Q: The target is a bacterial TGS domain-containing protein: MKDLGMEDSGLNKLIVAGYKLLNLVTYFTSGLQETRAWTVTKGTKGPDAAGVIHTDFVKGYIKADVVNWKDFVENGGWNGIKGTGKMRLEGKEYIVEDGDVVYFHVAT
The starting binder is a nanobody, numbered sequentially along its chain: DVQLQESGGGLVQAGGSLRLSCAASGSISKLFAIGWWRQAPGKEREFVARIFRIGLISLADSVKGRFTISIDSAENTLALQMNRLKPEDTAVYYCFALLGDSYWGQGTQVTVSS

This is the structural model for those sequences.
Amino acid sequence: MKDLGMEDSGLNKLIVAGYKLLNLVTYFTSGLQETRAWTVTKGTKGPDAAGVIHTDFVKGYIKADVVNWKDFVENGGWNGIKGTGKMRLEGKEYIVEDGDVVYFHVAT
Amino acid sequence: DVQLQESGGGLVQAGGSLRLSCAASGSISKLFAIGWWRQAPGKEREFVARIFRIGLISLADSVKGRFTISIDSAENTLALQMNRLKPEDTAVYYCFALLGDSYWGQGTQVTVSS
């Protein structure tokens, strides 16, 4: 019952196949209180991606810190990734890629 | 901050089994990743096993087929089942969590005698 570790299970593969069929990508936010997964259509730009979190973030978008989820994990998160060259700074033309971990900088 | 407390370490004969547990202060479902690292005397800390938020599991090559990592959502604990233990598995095992930044437990000693 508690041993539901999903090591590339058939369920994971079905979920991934469904996302590709629907032209969807997933990005993550990981802050002090929680990590969230967010789904957007392939080709979504930074401002519209931020808008999925809160609609006010579309107009308030300044930039985003972006890192691939594997690099994020392997380097110990936001503080560990600094100085590694793995983190990108992305303006308004940023296009979300599957597996991006994103910190949005927005004006309020 | 995530507070982590390991338990289940001890002395075991080669070929034996041991189960480690890690209790987390916040819901494990909110973490980016949670897992285990280990450090043998005189060596650098090395990755053992990790569960990523979406259910993907990674294990170090040296433990594949012998170790299983799992989460008990009801008890909010991480477990590491270690089978067919070898003397080279002797180390302090650390629970690790990623939520924005890294958080580490204090470690639990596993000693495998020949």
Where do they meet?

A: At a site combining target strands (F28, S30, G31, E34 to A37, V101) with a helical region (W69 to N79). Binder F32, in CDR1, lies against target F28, T35, W69, F72, V73 and V101, while CDR3 hydrogen-bonds to target S30, G76, W78 and N79. All structures and binding outcomes here come from computation, not experiment. Each mutant is compared with the template, the best design so far.

Q: Does L59A+L98Q+G100A increase predicted binding, decrease it or leave it unchanged?

A: It decreases sharply, with no reliable pose. In CDR3, binder L98 rests on target F72, V73 and G76, and G100 bonds through its backbone to target S30 and W78. Polar glutamine or alanine's added methyl could disturb these; L59 only grazes the target.

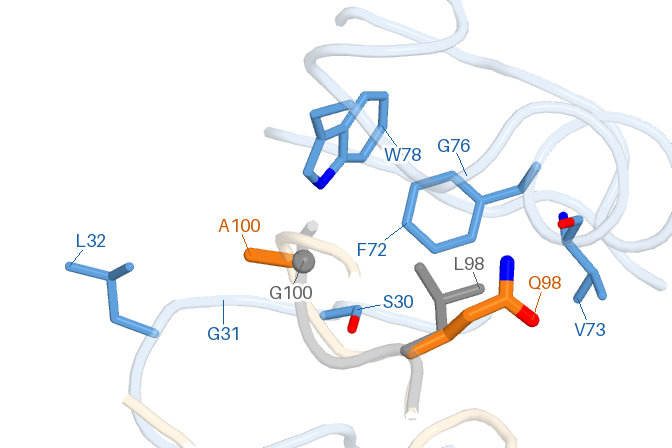
L98Q+G100A on the template's pose near target S30, F72 and W78, with old side chains gray, new ones orange and target residues blue. Throughout, dashed lines are the polar contacts of just the one model drawn; a bond that most other predictions lack is treated as absent in the text.

Q: How does G100V affect predicted affinity?

A: It falls steeply, and no dependable pose remains. Glycine's lack of a side chain probably lets the binder's backbone reach target S30 and W78, where branched valine would crowd it.

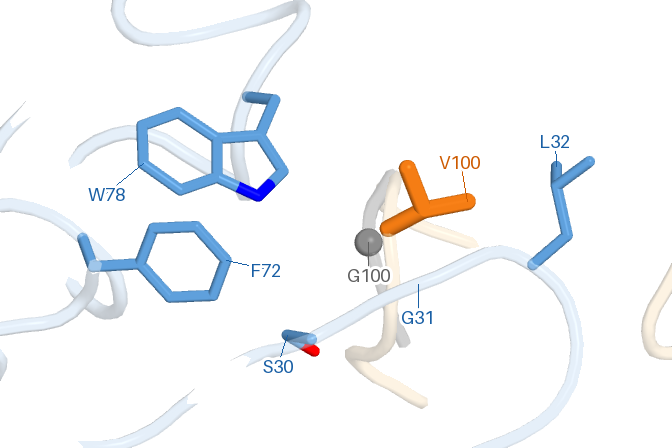
G100V near target S30, G31 and W78.

Q: What consequence does I57K+D101R have?

A: Predicted binding becomes much weaker, with no settled pose. Binder I57 touches target E7, and D101 hydrogen-bonds to target N79. Long, positive arginine may not replace aspartate's compact acceptor, though either mutation could be responsible.

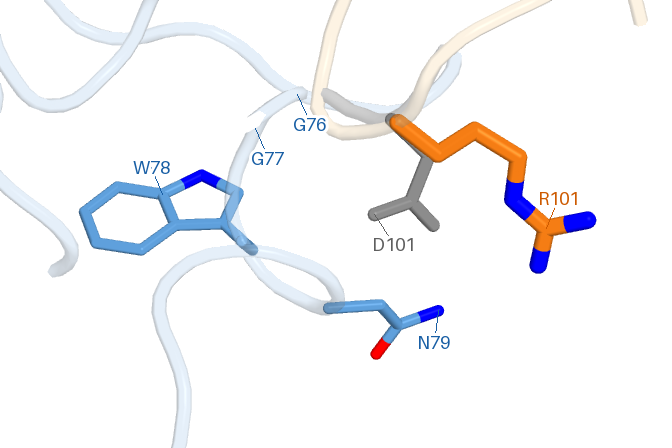
D101R on the template's pose near target W78 and N79.

Q: How would you classify I54F+D101N+S102I?

A: Predicted binding decreases, and the pose shifts. Binder F54 reaches beyond target F28 to T35 and A37, and N101 keeps the bonds to target N79. But I102 loses serine's hydrogen bonds to target G76, and binder L98 leaves G76 too, which may outweigh the added packing.

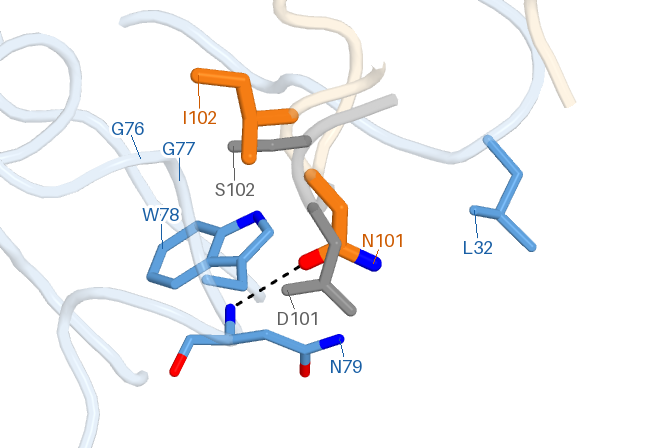
D101N+S102I near target G76 and N79.

Q: What does K30G+F32L+A33V do to affinity?

A: Predicted affinity drops greatly, without a trustworthy pose. Binder K30 pairs its backbone with target T35, F32 sits in the hydrophobic patch, and A33 has no steady contact. Flexible glycine could loosen the pairing and leucine underfill the patch, but neither is isolated.

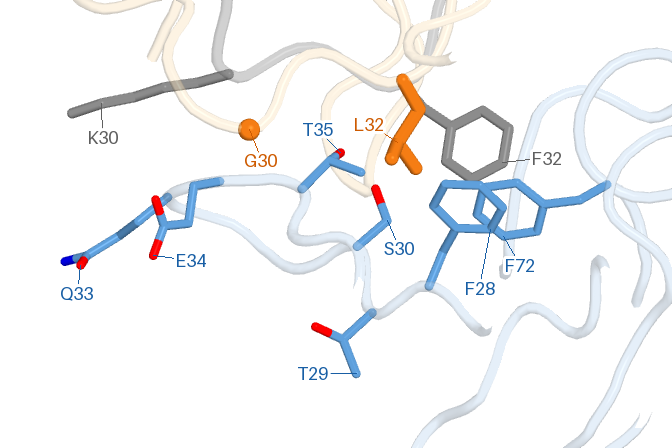
K30G+F32L on the template's pose near target F28, T35 and F72.

Q: What follows from L99T+Y103R?

A: Predicted binding becomes stronger, making this the template. Where binder L99 only packed along target G31 to E34, threonine hydrogen-bonds to T35 and the backbone of G31, E34 and T35. Binder position 103, previously without steady contact, bonds to target L32's backbone. Binder G100 and D101 gain bonds to target G31 and W78 respectively, although K30 and F32 lose bonding to T35. Exposed backbone here seems to suit polar partners, but the mutations share the credit.

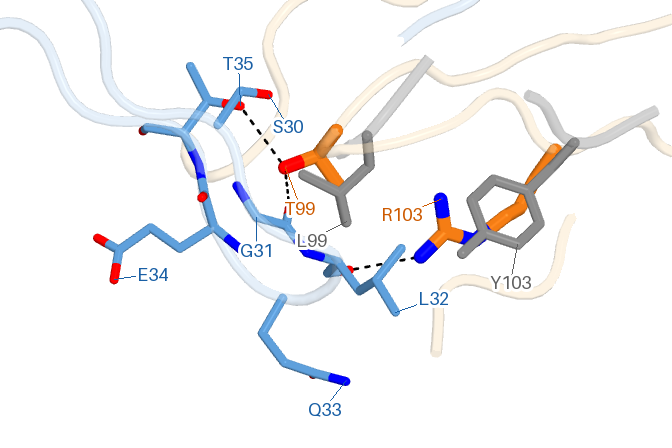
L99T+Y103R near target G31, L32, E34 and T35.

Q: Is binding up, down or unchanged with L98D+G100E?

A: Far down in the prediction, with no reliable pose. Aspartate brings charge to where binder L98 meets hydrophobic target F72 and V73, and glutamate may obstruct G100's backbone bonds.

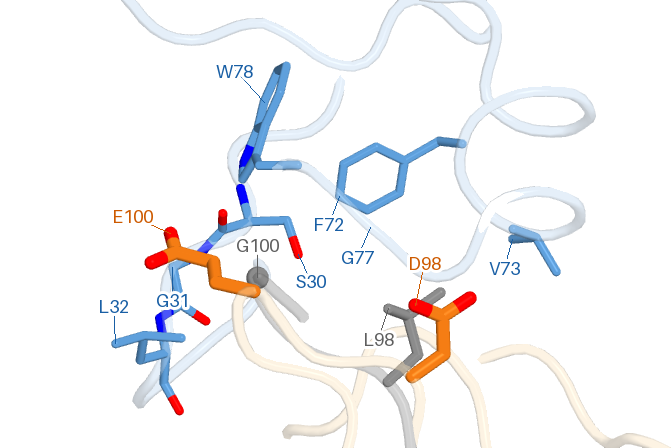
L98D+G100E on the template's pose near target F72, V73 and W78.

Q: How do you evaluate L56Y+L59R?

A: There is no discernible effect on predicted affinity, so the template stays. In CDR2, Y56 keeps leucine's contact with target M6 but loses N12, while R59 gains a salt bridge to target E7. These may offset each other, or simply matter little.

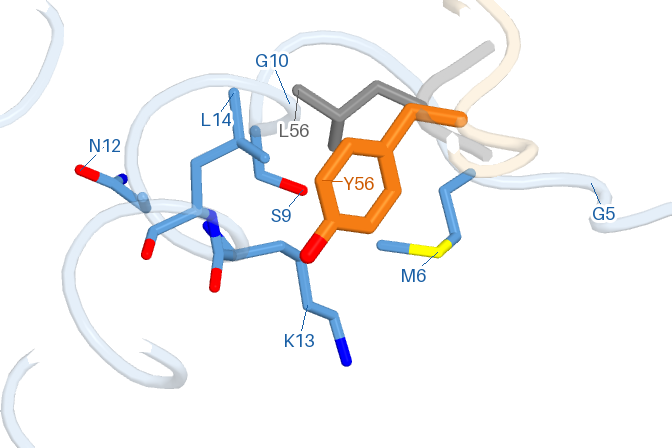
L56Y near target M6 and N12.

Q: What is the consequence of D101N alone?

A: Predicted binding becomes far weaker, and the pose is uncertain. Binder D101 touches target L32 and hydrogen-bonds to W78 and N79. Asparagine is similar in size, suggesting that the carboxylate matters. Yet N101 kept its N79 bonds in I54F+D101N+S102I, so contacts don't fully explain the loss.

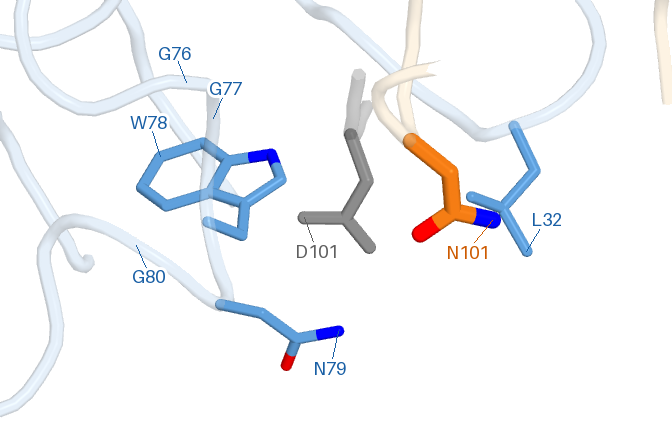
D101N on the template's pose near target L32, W78 and N79.

Q: Which way does G100L+D101E move binding?

A: Predicted binding decreases heavily, leaving no credible pose. Leucine adds bulk where the binder's backbone meets target S30, G31 and W78. Glutamate keeps the charge but may overreach target N79.

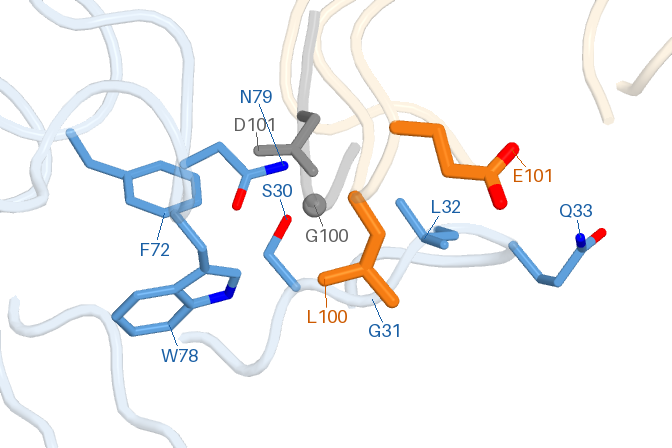
G100L+D101E on the template's pose near target G31, W78 and N79.

Q: What happens to affinity with K30N+G100S?

A: Predicted affinity plunges, with no dependable pose. Even serine may be too large at binder position 100, though replacing K30, which lies against target E34, could contribute.

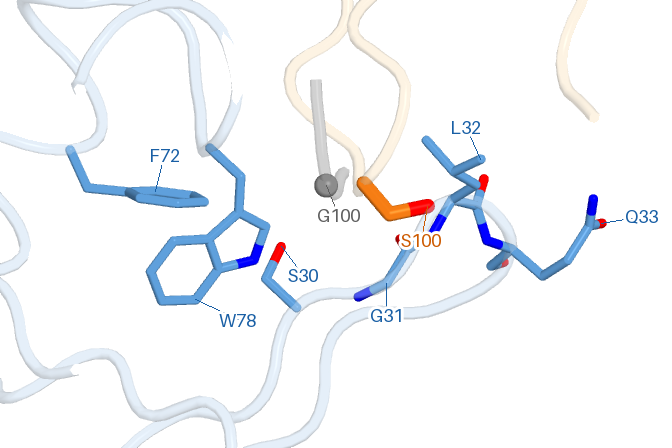
G100S on the template's pose near target S30, G31 and W78.

Q: What does L56E+G100K mean for binding?

A: It is predicted to be much weaker, with no settled pose. Binder L56's contact with target M6 and N12 may suffer, but crowding by lysine at 100 would fit the G100V result.

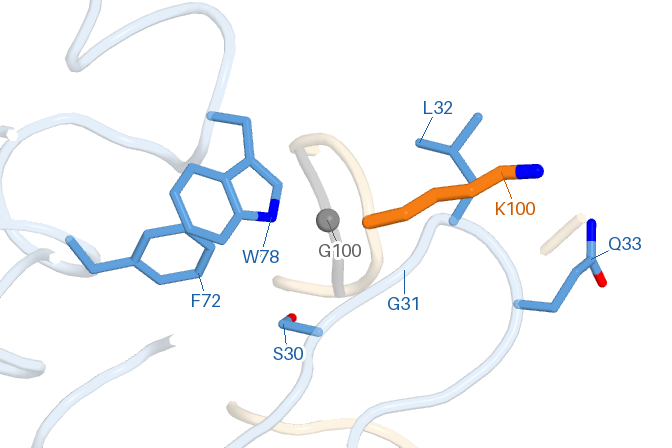
G100K on the template's pose near target S30, G31 and W78.

Q: Where does K30Q+S58W+L98M fall?

A: Predicted binding decreases greatly, and no pose is convincing. Binder K30 and L98 contact target E34 and F72/V73 respectively, while S58 just brushes target G5. Tryptophan adds considerable bulk, but the contacts single out no cause.

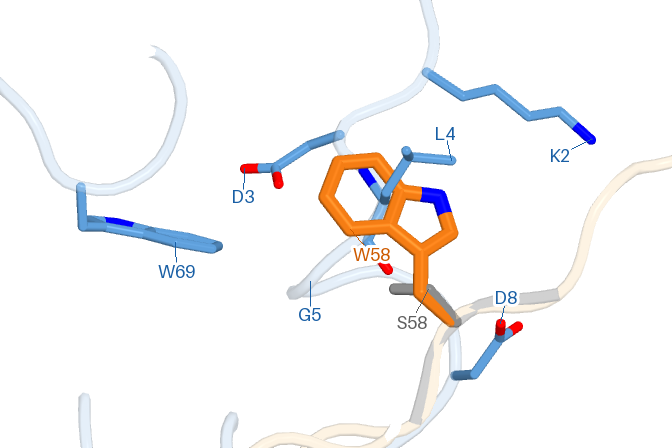
S58W on the template's pose near target L4, G5 and D8.

Q: What is the effect of S58D on affinity?

A: Predicted affinity increases, and this becomes the template. A faint contact with target G5 gives way to one with M6. Binder R50 loses target V73, and T99 its bond to target E34, so the contacts don't explain the gain.

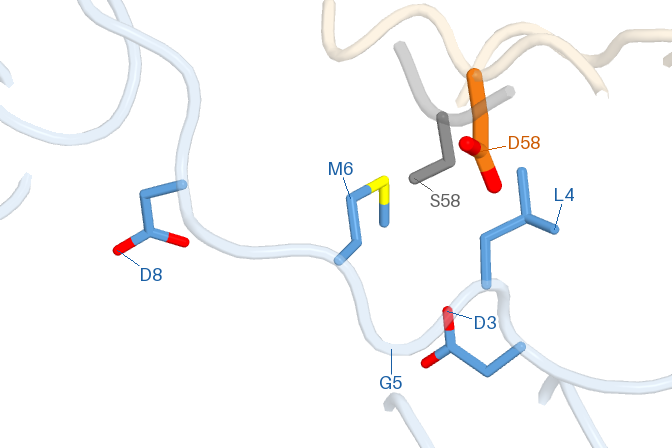
S58D near target G5 and M6.

Q: What results from F52Y+D58I?

A: Predicted binding becomes far weaker, without a reliable pose. Binder F52 rests on target W69 and V73, where a hydroxyl may fit poorly. The mutant also removes the helpful D58, so the cause is ambiguous.

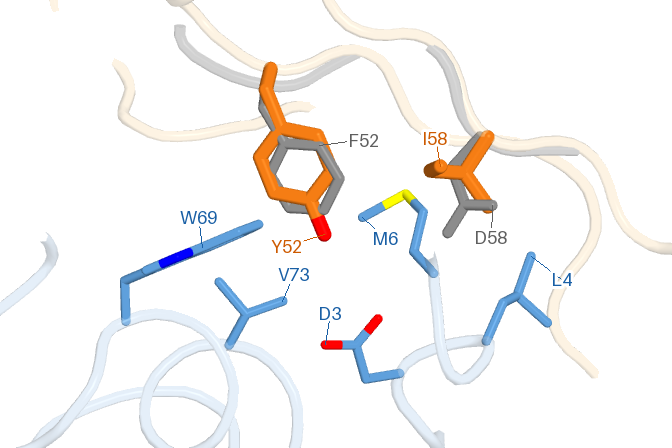
F52Y+D58I on the template's pose near target M6, W69 and V73.

Q: Does K30R raise binding, lower it or neither?

A: Predicted binding is essentially unchanged, and K30 stays. Arginine, also long and positive, preserves the packing against target E34 and the backbone pairing with T35.

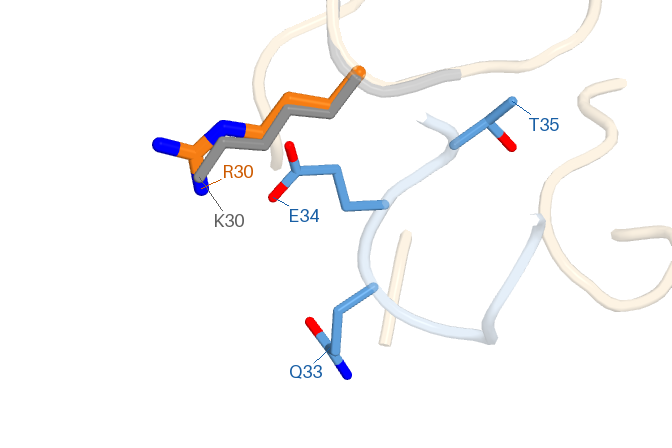
K30R near target E34 and T35.

Q: How does affinity respond to I54L+D101P+R103D?

A: Predicted affinity decreases sharply, with no trustworthy pose. Proline lacks the carboxylate that binder D101 offers near target W78 and N79, and restricts the loop. Reshaping I54 against target F28 or reversing the charge of R103, which skims target L32, may contribute.

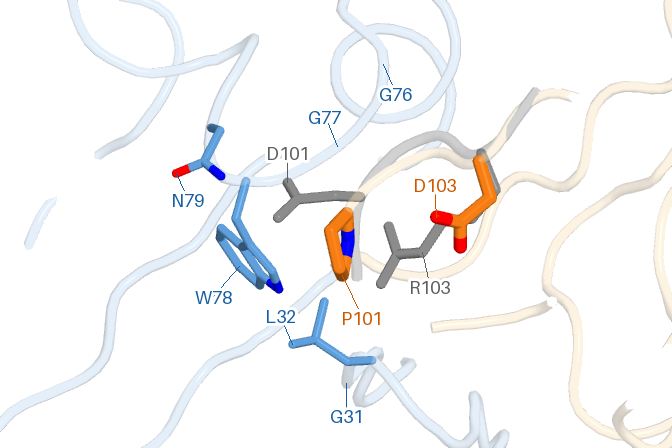
D101P+R103D on the template's pose near target L32, W78 and N79.

Q: What consequence does L31F+F52I+S102M have?

A: Predicted binding becomes stronger, and the template takes these mutations. Binder F31, like leucine, hardly meets target T35. I52 keeps target W69 and V73, while M102 trades hydrogen bonds to target G76 for packing. Binder I54 gains target W69, R50 regains V73, and T99 recovers its E34 bond but leaves L32. Smaller isoleucine may let CDR2 settle closer, though no mutation is isolated.

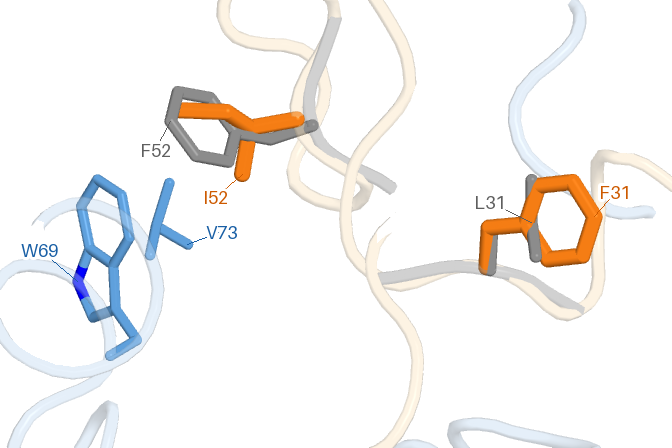
L31F+F52I near target W69 and V73, with the old binder laid onto the new pose.

Q: Does binding rise, fall or hold with F32L+R53K+L56Y?

A: Predicted binding falls. Binder L32 no longer reaches target W69 or V101, and I54 also loses W69. K53 keeps arginine's contacts and adds target R36, Y56 adds target V16, and binder R50 gains a salt bridge to target E74. These and other gains apparently cannot offset a less filled hydrophobic patch.

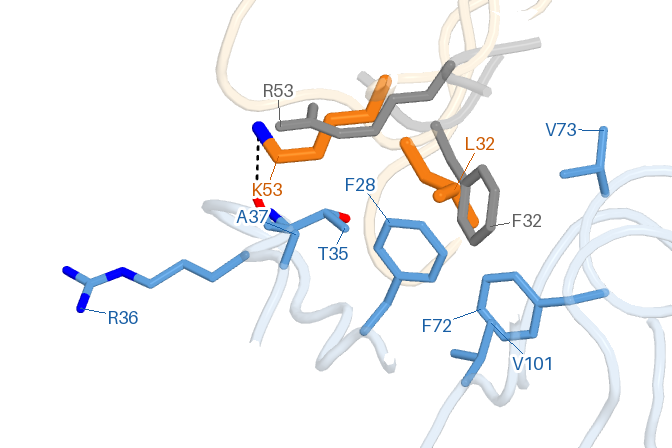
F32L+R53K near target F28, T35, F72 and V101.

Q: Which design is best overall?

A: The one carrying L31F+F52I+S58D+L99T+S102M+Y103R, predicted to bind far better than the start, with a confidently modelled interface: DVQLQESGGGLVQAGGSLRLSCAASGSISKFFAIGWWRQAPGKEREFVARIIRIGLIDLADSVKGRFTISIDSAENTLALQMNRLKPEDTAVYYCFALTGDMRWGQGTQVTVSS

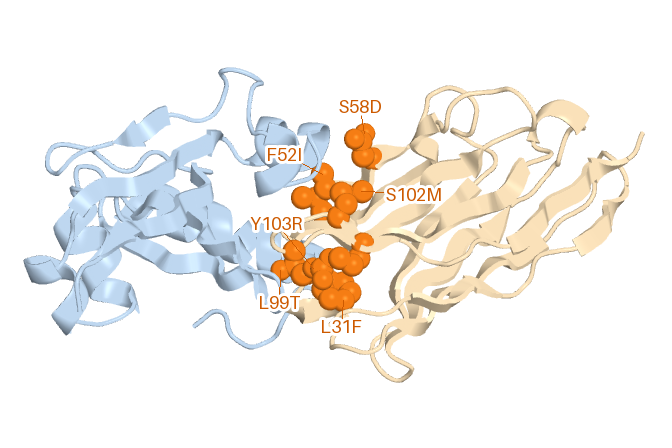
The final complex, target pale blue and binder pale orange, with side chains that differ from the start as orange spheres.

Q: What does this target want from a binder?

A: The predictions favor hydrophobic cover for target F28, W69, F72 and V73, centered on binder F32 and supported by I52, I54, L56 and L98. In CDR3 they favor glycine at 100 and aspartate at 101, bonding to target S30, G31, W78 and N79. T99 and R103, favored as a pair, supply polar partners for the target backbone between G31 and T35. Lysine or arginine serves at binder position 30, and aspartate helps at 58 for unclear reasons.

They argue against any side chain at 100 and against replacing D101, even with asparagine. Less certainly, since these mutations always come with others, they disfavor shrinking F32 or making position 98 polar.